The target is a phBC6A51 family helix-turn-helix protein from Bacillaceae.

Target sequence: MAEITLSELKARLSADQLRAAELLVANDYAGKAKKSYQEISDELGMSVRTLYNWRQEPDFIRYCAWISETKLDAF

Starting nanobody, numbered sequentially along the chain: QVQLVESGGGLVQPGGRLRLSCAASGFRSNRYLMQWYRQSPGTERELVAAILMRSAVTDYGDSVKGRFTISRDNAKTTVYLEMNSLKPEDTATYYCSAKQRLRTYWGRGTQVTVSS

Co-folded model of the target and the binder:
Amino acid sequence: MAEITLSELKARLSADQLRAAELLVANDYAGKAKKSYQEISDELGMSVRTLYNWRQEPDFIRYCAWISETKLDAF
Amino acid sequence: QVQLVESGGGLVQPGGRLRLSCAASGFRSNRYLMQWYRQSPGTERELVAAILMRSAVTDYGDSVKGRFTISRDNAKTTVYLEMNSLKPEDTATYYCSAKQRLRTYWGRGTQVTVSS
């Protein structure tokens, strides 16, 4: 897998995908307050199928990994 | 035991280049963040570059964007910092750091000196 800068990665993703990634990763840390994918998709104004499709796309997966693995430190 | 060993530091003239290496051992997977930090005497450590070892997403400090490149080898056990267009301001001890879950690991550092 070739290197990509965070800036380049974000430029390949839509604003909706960036927003969705933030919500999905934050939800992973929500504990008892975890929402279903249906609830998150309703909040974003899109179908749950769209979220599942994005979770299969390499760039979306990479952005989610960046958020989750760096969340505890400022960069 | 996780170990990080830096190498490749030295003395170089302004405008020159150096390549630093950080050899990592003791990790059970490639799901970790590798970072380069640097520190000059009397200053706080500053983040230079970062790479997710598995997903290969990178980021850079503002002062080095466009001049430095972080990368990893095919085996994902060594991280490199390619430093180009070096300036006296880049003079520092460079540290390799790894973060996995809640643990942070540090190398001993390697000195880079940019001087005429």

Every structure and effect on binding here is a computational prediction rather than a measurement.

The starting nanobody is the first template, the design against which mutations are judged. Step 1 introduces Met53Ser and Ala56Asp in CDR2. Met53 has no lasting contact, while Ala56 rests against target Glu3 and forms a main-chain hydrogen bond with target Ile4. My guess, from the prediction, is that the pair greatly weakens binding. The variant cannot be placed reliably on the target. An aspartate beside Glu3 may suffer charge repulsion, though Ser53 could also contribute.

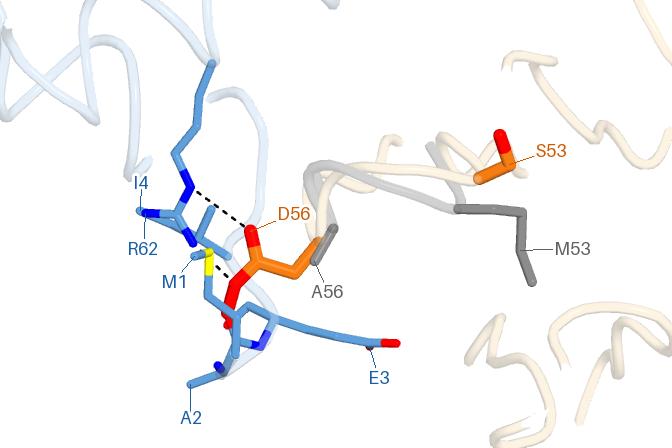
Ala56Asp and Met53Ser near target Glu3, Ile4 and Arg62, with old side chains in gray, new ones in orange and target residues in blue. These views use one predicted model apiece and draw its polar contacts as dashes; some don't hold up in repeat predictions, and the text doesn't count them.

Step 2 tries Ser55Gly and Asp59Ser, also in CDR2. Ser55 shares a backbone hydrogen bond with target Arg62, and Asp59 lies against target Leu6 and Trp66. With both in place, predicted binding falls steeply. No dependable binding geometry emerges. Glycine may loosen the loop, and serine may cover less of the surface that Asp59 occupies.

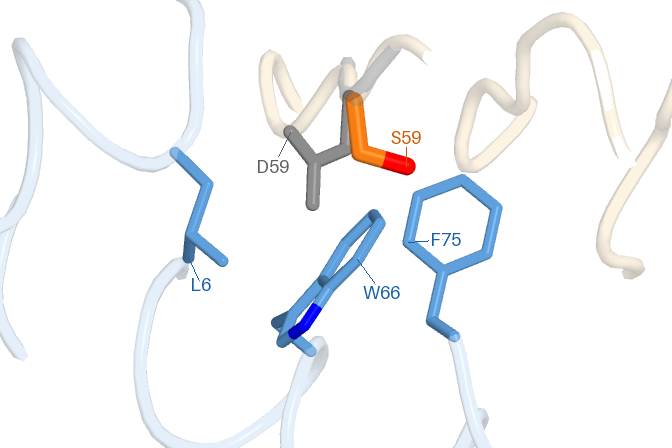
Asp59Ser, overlaid on the template's pose, beside target Leu6, Trp66 and Phe75.

Step 3 combines Val57Ile with Arg101Glu. Val57 nestles among target Leu6, Leu9, Arg62 and Trp66, whereas Arg101 in CDR3 only grazes target Leu72. Should the binder carry these mutations, its affinity is expected to drop sharply. Its position on the target becomes uncertain. Isoleucine's extra carbon may crowd a snug pocket, and the charge reversal may be unwelcome near the target's acidic end.

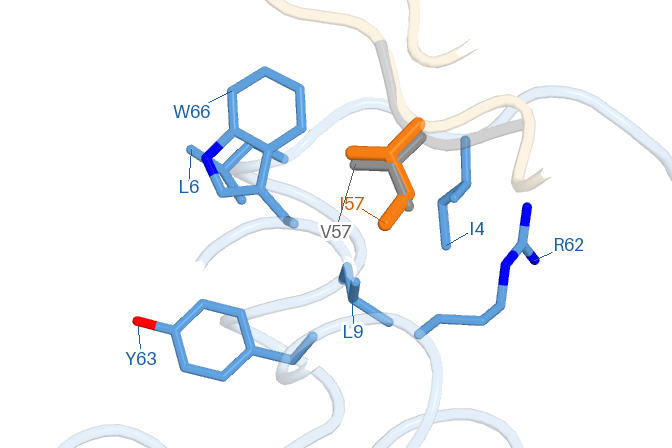
Val57Ile among target Leu6, Leu9, Arg62 and Trp66.

Step 4 makes Arg31Leu, Tyr32Leu, Leu52Ile and Leu102Tyr. In CDR1, Arg31 forms a salt bridge with target Glu69, which Tyr32 brushes. Leu52 covers target Ala65, Trp66 and Glu69, and Leu102 skims target Leu72. Here's what the set does in the prediction: it lowers affinity greatly. Leu31 and Tyr102 hold no contact, Ile52 loses Ala65, and Leu32 settles against Glu69. Offering that carboxylate a hydrocarbon instead of a positive charge may be a poor trade, but no single mutation can be blamed.

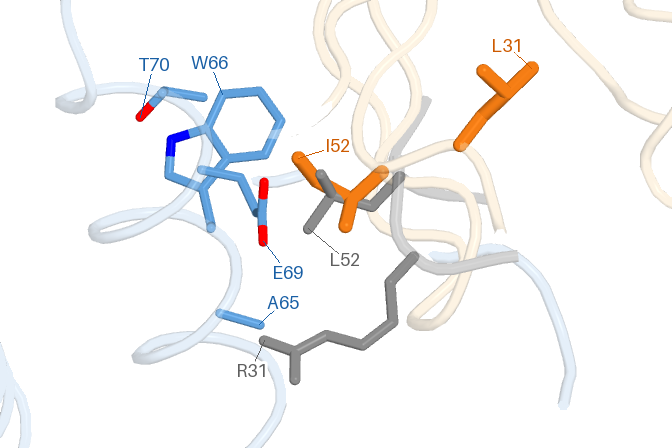
Leu52Ile and Arg31Leu beside target Ala65, Trp66 and Glu69.

Step 5 brings Val57Ser and Asp59Pro to two residues that both touch target Leu6 and Trp66. My guess is that modelled binding weakens severely. The model finds no convincing arrangement for the complex. Serine is probably too small and polar for valine's largely hydrophobic pocket, and proline may distort the adjoining strand.

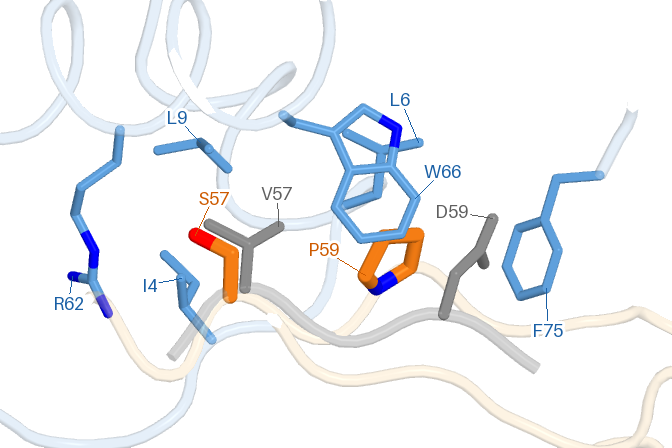
Val57Ser and Asp59Pro, overlaid on the template's pose, near target Leu6, Leu9 and Trp66.

Step 6 tests Gln35Leu, Ala56Val, Lys99Asn and Leu102Gln. Gln35 has no regular partner, Ala56 meets target Glu3 and Ile4, Lys99 forms a salt bridge with target Asp73, and Leu102 skims target Leu72. With these in place, computed binding falls. Val56 keeps alanine's contacts, Leu35 stays unengaged, Gln102 leans on Leu72, and binder Leu33 gains target Trp66. However, Asn99 offers Asp73 only a neutral hydrogen bond, and binder Thr58 loses one of its bonds to the Ile4 backbone. Together, these polar losses may outweigh the added packing.

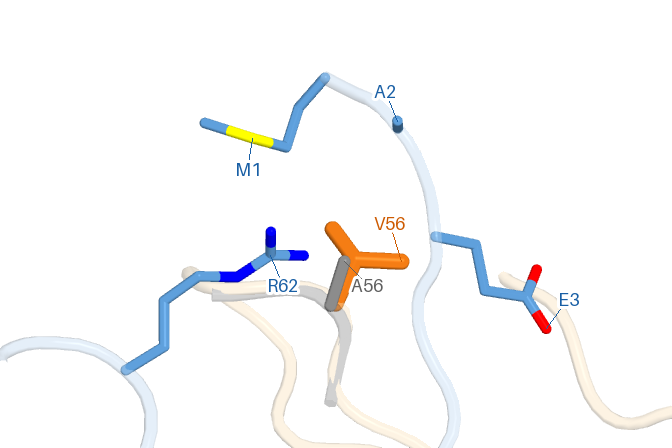
Ala56Val near target Met1, Glu3 and Arg62.

Step 7 pairs Tyr32Asp with Asp59Val. Tyr32 lightly touches target Glu69, and Asp59 sits against target Leu6 and Trp66. Should the binder carry both, its predicted affinity falls a long way. The complex is too uncertain to read contacts from. Asp32 may repel Glu69, and branched valine may fit position 59 poorly despite the hydrophobic neighbors.

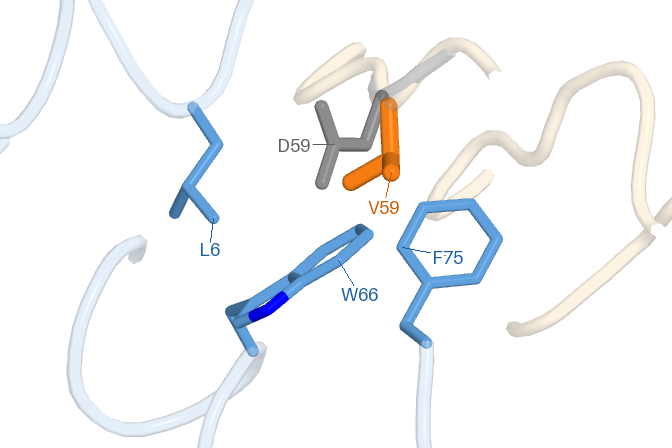
Asp59Val, overlaid on the template's pose, beside target Leu6, Trp66 and Phe75.

Step 8 introduces Tyr32Phe, Thr58Pro, Arg101Tyr and Leu102Ala. Thr58 pairs its backbone with target Ile4 and Leu6 and makes a further hydrogen bond to Ile4. Tyr32 is at the fringe of target Glu69, as Arg101 and Leu102 are of target Leu72. Here's what the combination does: it cuts expected affinity drastically. No trustworthy placement remains. Proline is the natural suspect, because it lacks the amide hydrogen used in backbone pairing.

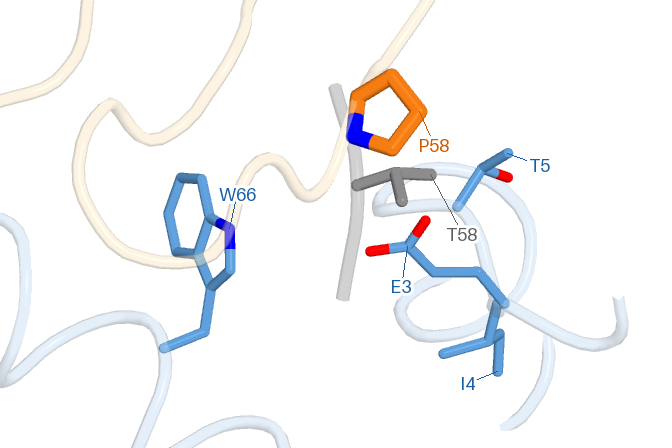
Thr58Pro beside target Glu3, Ile4 and Thr5.

Step 9 applies Tyr32Thr, Met34Leu, Ala56Leu and Lys99Arg. Tyr32 brushes target Glu69, Met34 has no persistent contact, Ala56 meets target Glu3 and Ile4, and Lys99 pairs with target Asp73. My guess is that predicted binding is essentially unchanged, so the template stays. Thr32 and Leu34 do not engage the target, and Leu56 preserves alanine's contacts. Arg99 only grazes target Glu69, Thr70, Leu72 and Asp73. The salt bridge thus seems dispensable here, perhaps because a positive charge remains nearby.

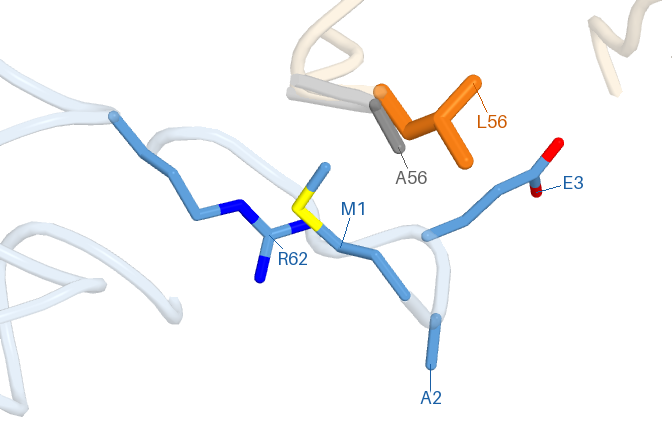
Ala56Leu near target Met1, Glu3 and Arg62.

Step 10 tries Tyr32Ala, at the edge of target Glu69, with Asp59Arg, against target Leu6 and Trp66. With the two in place, modelled binding falls heavily. The nanobody has no well-defined position. Since the previous step tolerates losing Tyr32, suspicion rests on position 59, where a long, positive side chain may not fit.

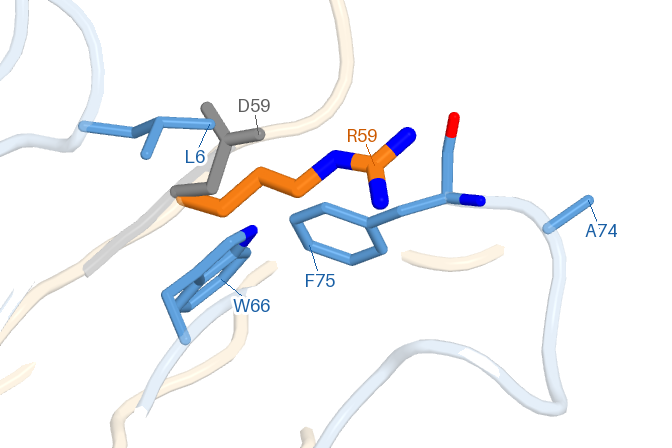
Asp59Arg, overlaid on the template's pose, near target Leu6, Trp66 and Phe75.

Step 11 makes Arg31Tyr, Leu52Ile, Ser55Tyr and Ala56Thr. On the target, Arg31 pairs with Glu69, Leu52 covers Ala65, Trp66 and Glu69, Ser55 bonds to Arg62, and Ala56 meets Glu3 and Ile4. Should the binder carry all four, its affinity is predicted to hold about steady, and the template is unchanged. Ile52 and Thr56 retain the old contacts. Tyr55 keeps the backbone bond and spreads over target Met1, Ile61, Arg62 and Ala65, while binder Leu102 closes on target Leu72. These gains may offset losing the Glu69 salt bridge and one bond from binder Thr58 to Ile4. Ile52 alone therefore seems unlikely to explain step 4.

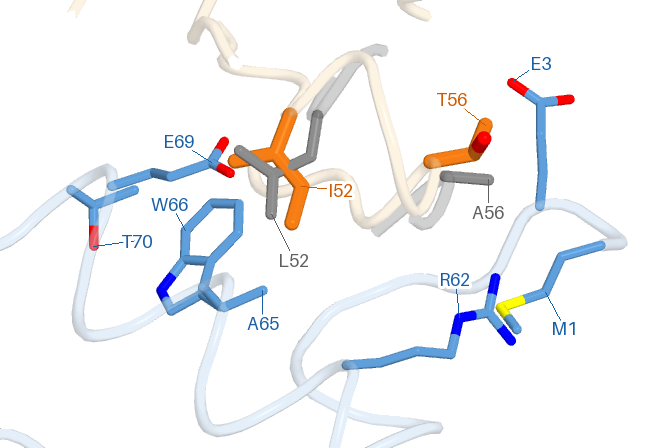
Leu52Ile and Ala56Thr with target Glu3, Ala65, Trp66 and Glu69.

Step 12 combines Arg31His, Leu33Ser, Ala50Met and Asp59Val. On the target, Arg31 pairs with Glu69, Leu33 rests on Thr70, Ala50 skims Trp66, and Asp59 touches Leu6 and Trp66. Here's what these mutations do: they lower computed affinity sharply. The model cannot settle on a complex. Val59 recurs from step 7, but lost packing at position 33 or crowding by Met50 could also matter.

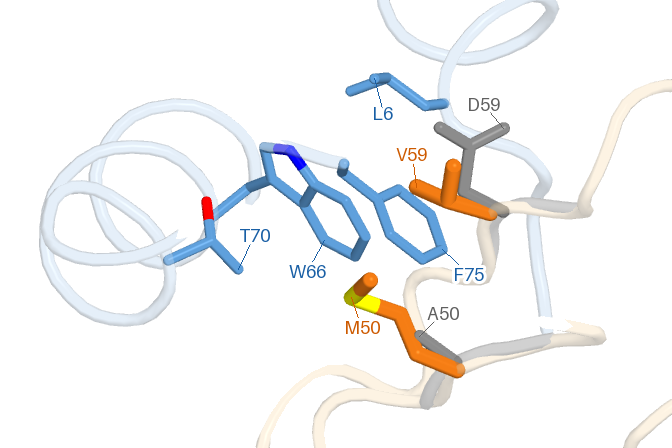
Asp59Val and Ala50Met, overlaid on the template's pose, around target Leu6, Trp66 and Phe75.

Step 13 introduces Ser55Glu and Thr104Arg. Ser55 has its backbone bond to target Arg62, and Thr104 in CDR3 has no consistent contact. My guess, from the prediction, is that the pair strengthens binding, and this variant becomes the template. Glu55 keeps the bond and lays its side chain against target Arg62 and Ala65. Arg104 has no fixed partner, but binder framework residue Arg72 gains a salt bridge with target Glu3, and binder Leu102 settles against target Leu72. Glutamate's reach and charge plausibly suit Arg62, though the two mutations are not tested separately.

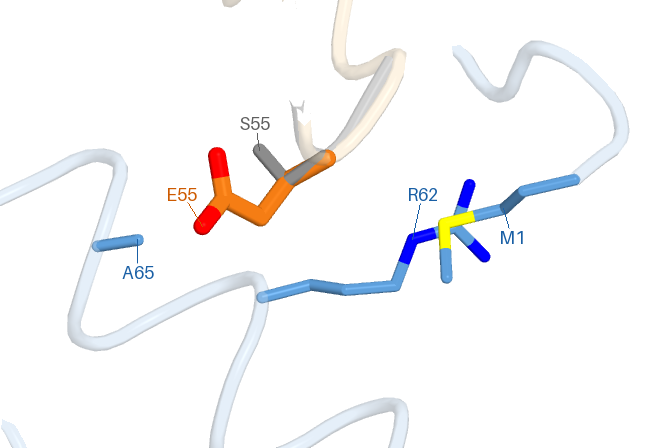
Ser55Glu beside target Met1, Arg62 and Ala65.

Step 14 adds Tyr32Lys, Ala56Gly, Thr58Leu and Leu102Gly. Tyr32 now has no regular contact, Ala56 meets target Glu3 and Ile4, Thr58 bonds to target Ile4 and Leu6, and Leu102 rests on target Leu72. With these in place, predicted binding rises, and all four pass into the new template. Gly56 gives up Glu3 but holds its bond to Ile4. Leu58 preserves both main-chain bonds and adds packing against target Glu3 and Thr5. Lys32 and Gly102 have no stable partners. Elsewhere, binder Leu47 reaches target Asp73 and Phe75, and binder Asp59 also meets Phe75. Broader packing around intact backbone pairing may explain the gain, which belongs to the whole set.

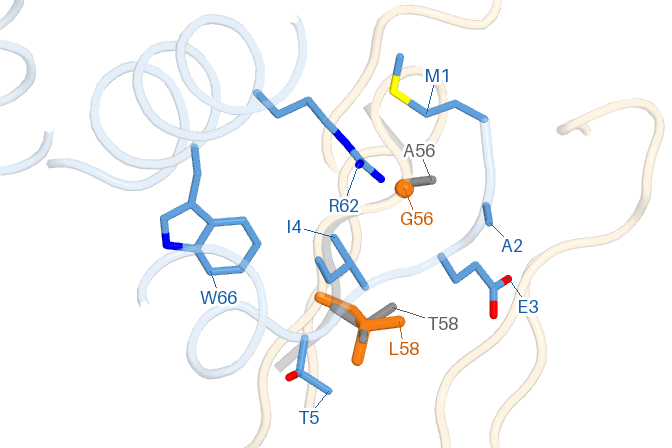
Thr58Leu and Ala56Gly along target Glu3, Ile4 and Thr5.

Step 15 tests Leu52Met and Gly56Pro. Leu52 covers target Ala65, Trp66 and Glu69, while Gly56 bonds to the backbone of target Ile4. Should the binder carry both, its expected affinity drops markedly. Those contacts survive, and Pro56 adds target Glu3 and Arg62. Binder Leu33 gains Glu69, and binder Lys99 bonds to the backbone of target Thr70. However, binder Leu47 loses target Asp73 and Phe75, and binder Ile51 loses Glu3. A stiffer loop may shift the nanobody, although the contacts do not clearly explain so large a decline.

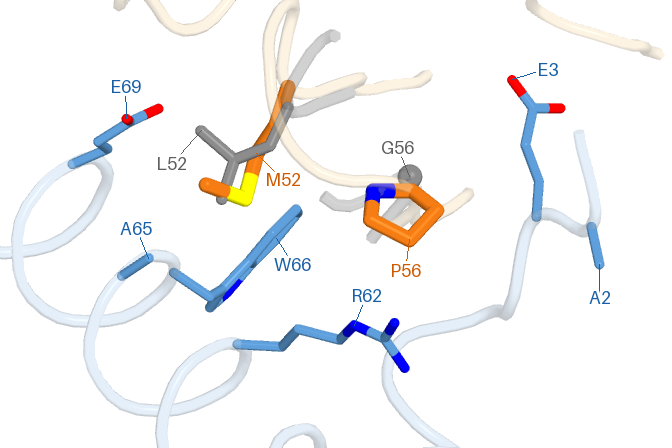
Gly56Pro and Leu52Met with target Glu3, Arg62, Trp66 and Glu69.

Step 16 tries Glu55Tyr and Leu58Pro. Glu55 engages target Arg62 and Ala65, and Leu58 lies along target Glu3 and Thr5 while bonding to target Ile4 and Leu6. Here's what the pair does: it reduces modelled affinity severely. Tyr55 touches target Ile61, Arg62 and Ala65 but lacks the backbone bond. Pro58 keeps Glu3 and Leu6 while losing Thr5 and Ile4. Binder Gly56 also releases Ile4, and binder Leu47 and Ile51 lose target Asp73 and Glu3, respectively. Since step 11 tolerates Tyr55, proline's disruption of the backbone pairing is the likelier cause.

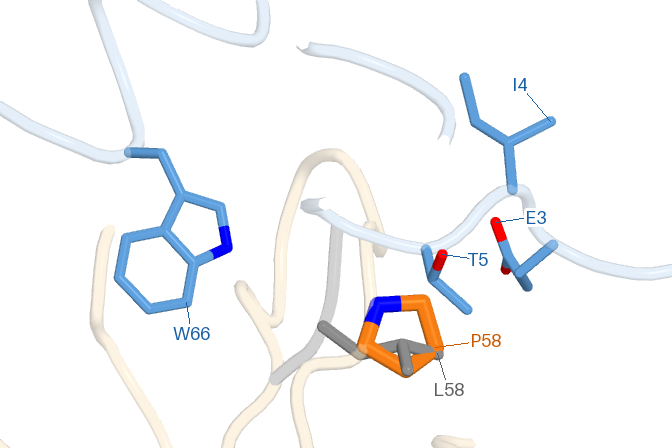
Leu58Pro beside target Glu3, Ile4 and Thr5.

Step 17 makes Leu33Ile and Val57Ile. Leu33 rests on target Thr70, and Val57 sits among target Leu6, Leu9, Arg62 and Trp66. My guess is that computed binding weakens greatly. Ile57 reaches the same residues, but Ile33 only skims target Glu69 and Thr70. Binder Gln35 gains a hydrogen bond to target Asp73, while binder Leu47, Ile51 and Glu55 lose packing against target Asp73, Glu3 and Arg62, respectively. Echoing step 3, a larger residue at position 57 may push its neighbors away from the target.

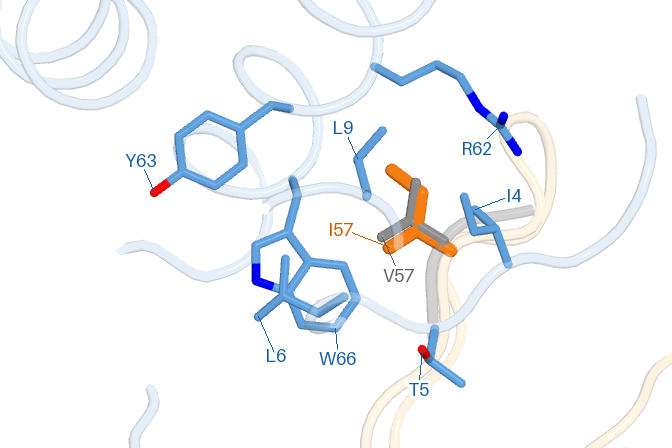
Val57Ile surrounded by target Leu6, Leu9, Arg62 and Trp66.

Step 18 pairs Ala50Thr with Val57Gly. Ala50 lightly touches target Trp66 and Phe75, and Val57 occupies the pocket between target Leu6, Leu9, Arg62 and Trp66. With both in place, predicted binding falls steeply. No credible binding arrangement is found. Glycine would leave the pocket empty, and threonine may crowd the aromatic rings.

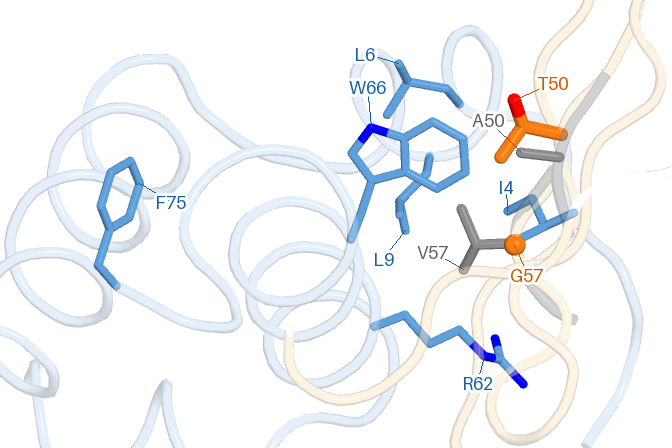
Val57Gly and Ala50Thr near target Leu6, Leu9, Trp66 and Phe75.

Step 19 introduces Leu52Val, Gly56Phe, Leu58Pro and Arg104His. On the target, Leu52 covers Ala65, Trp66 and Glu69, Gly56 bonds to Ile4, and Leu58 runs along Glu3 to Leu6. In this template, Arg104 forms a salt bridge with target Asp73. Should the binder carry these mutations, its affinity is expected to fall drastically. Its placement is unreliable. Proline probably disturbs the backbone pairing again, though shorter Val52, bulky Phe56 and largely neutral His104 may add to the loss.

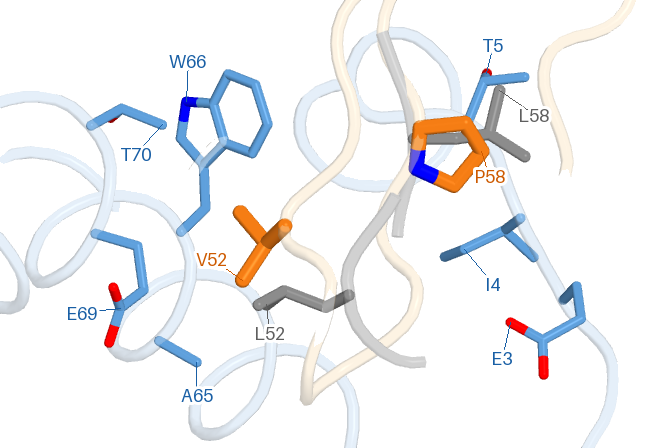
Leu58Pro and Leu52Val near target Ile4, Thr5, Ala65 and Trp66.

The best design overall comes from step 14 and carries Tyr32Lys, Ser55Glu, Ala56Gly, Thr58Leu, Leu102Gly and Thr104Arg. Its interface is modelled with confidence, and its predicted binding is far better than that of the starting nanobody.

Final sequence: QVQLVESGGGLVQPGGRLRLSCAASGFRSNRKLMQWYRQSPGTERELVAAILMREGVLDYGDSVKGRFTISRDNAKTTVYLEMNSLKPEDTATYYCSAKQRGRRYWGRGTQVTVSS

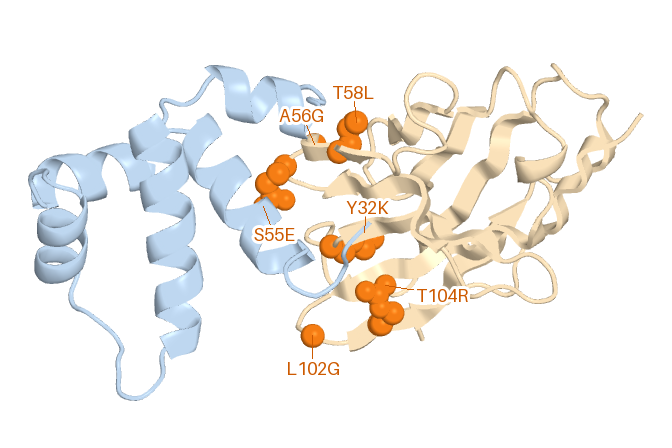
The final complex, with the target in pale blue, the binder in pale orange and side chains that differ from the start as orange spheres.

The predictions favor a binder whose CDR2 pairs its backbone with target Ile4 and Leu6 through positions 56 and 58. Glycine at 56 and leucine at 58 belong to the best combination, although 56 also accommodates alanine, leucine and threonine. Between them, valine is the preferred fit for the pocket of target Leu6, Leu9, Arg62 and Trp66. Every variant replacing Val57 or neighboring Asp59 fares far worse, though always in company with other mutations.

Around this core, the predictions favor glutamate at binder position 55 beside target Arg62, and hydrophobic side chains at 52, 33 and 47 against target Trp66, Thr70 and Phe75, respectively. Positive residues suit the acidic edges, with binder Arg72 facing target Glu3 and binder Lys99 and Arg104 facing target Asp73. Positions 32 and 102 need no direct contact. The clearest things to avoid are proline at 58, a change of size at 57 and replacement of Asp59. More tentatively, the predictions disfavor proline or aspartate at 56 and extra bulk at 50.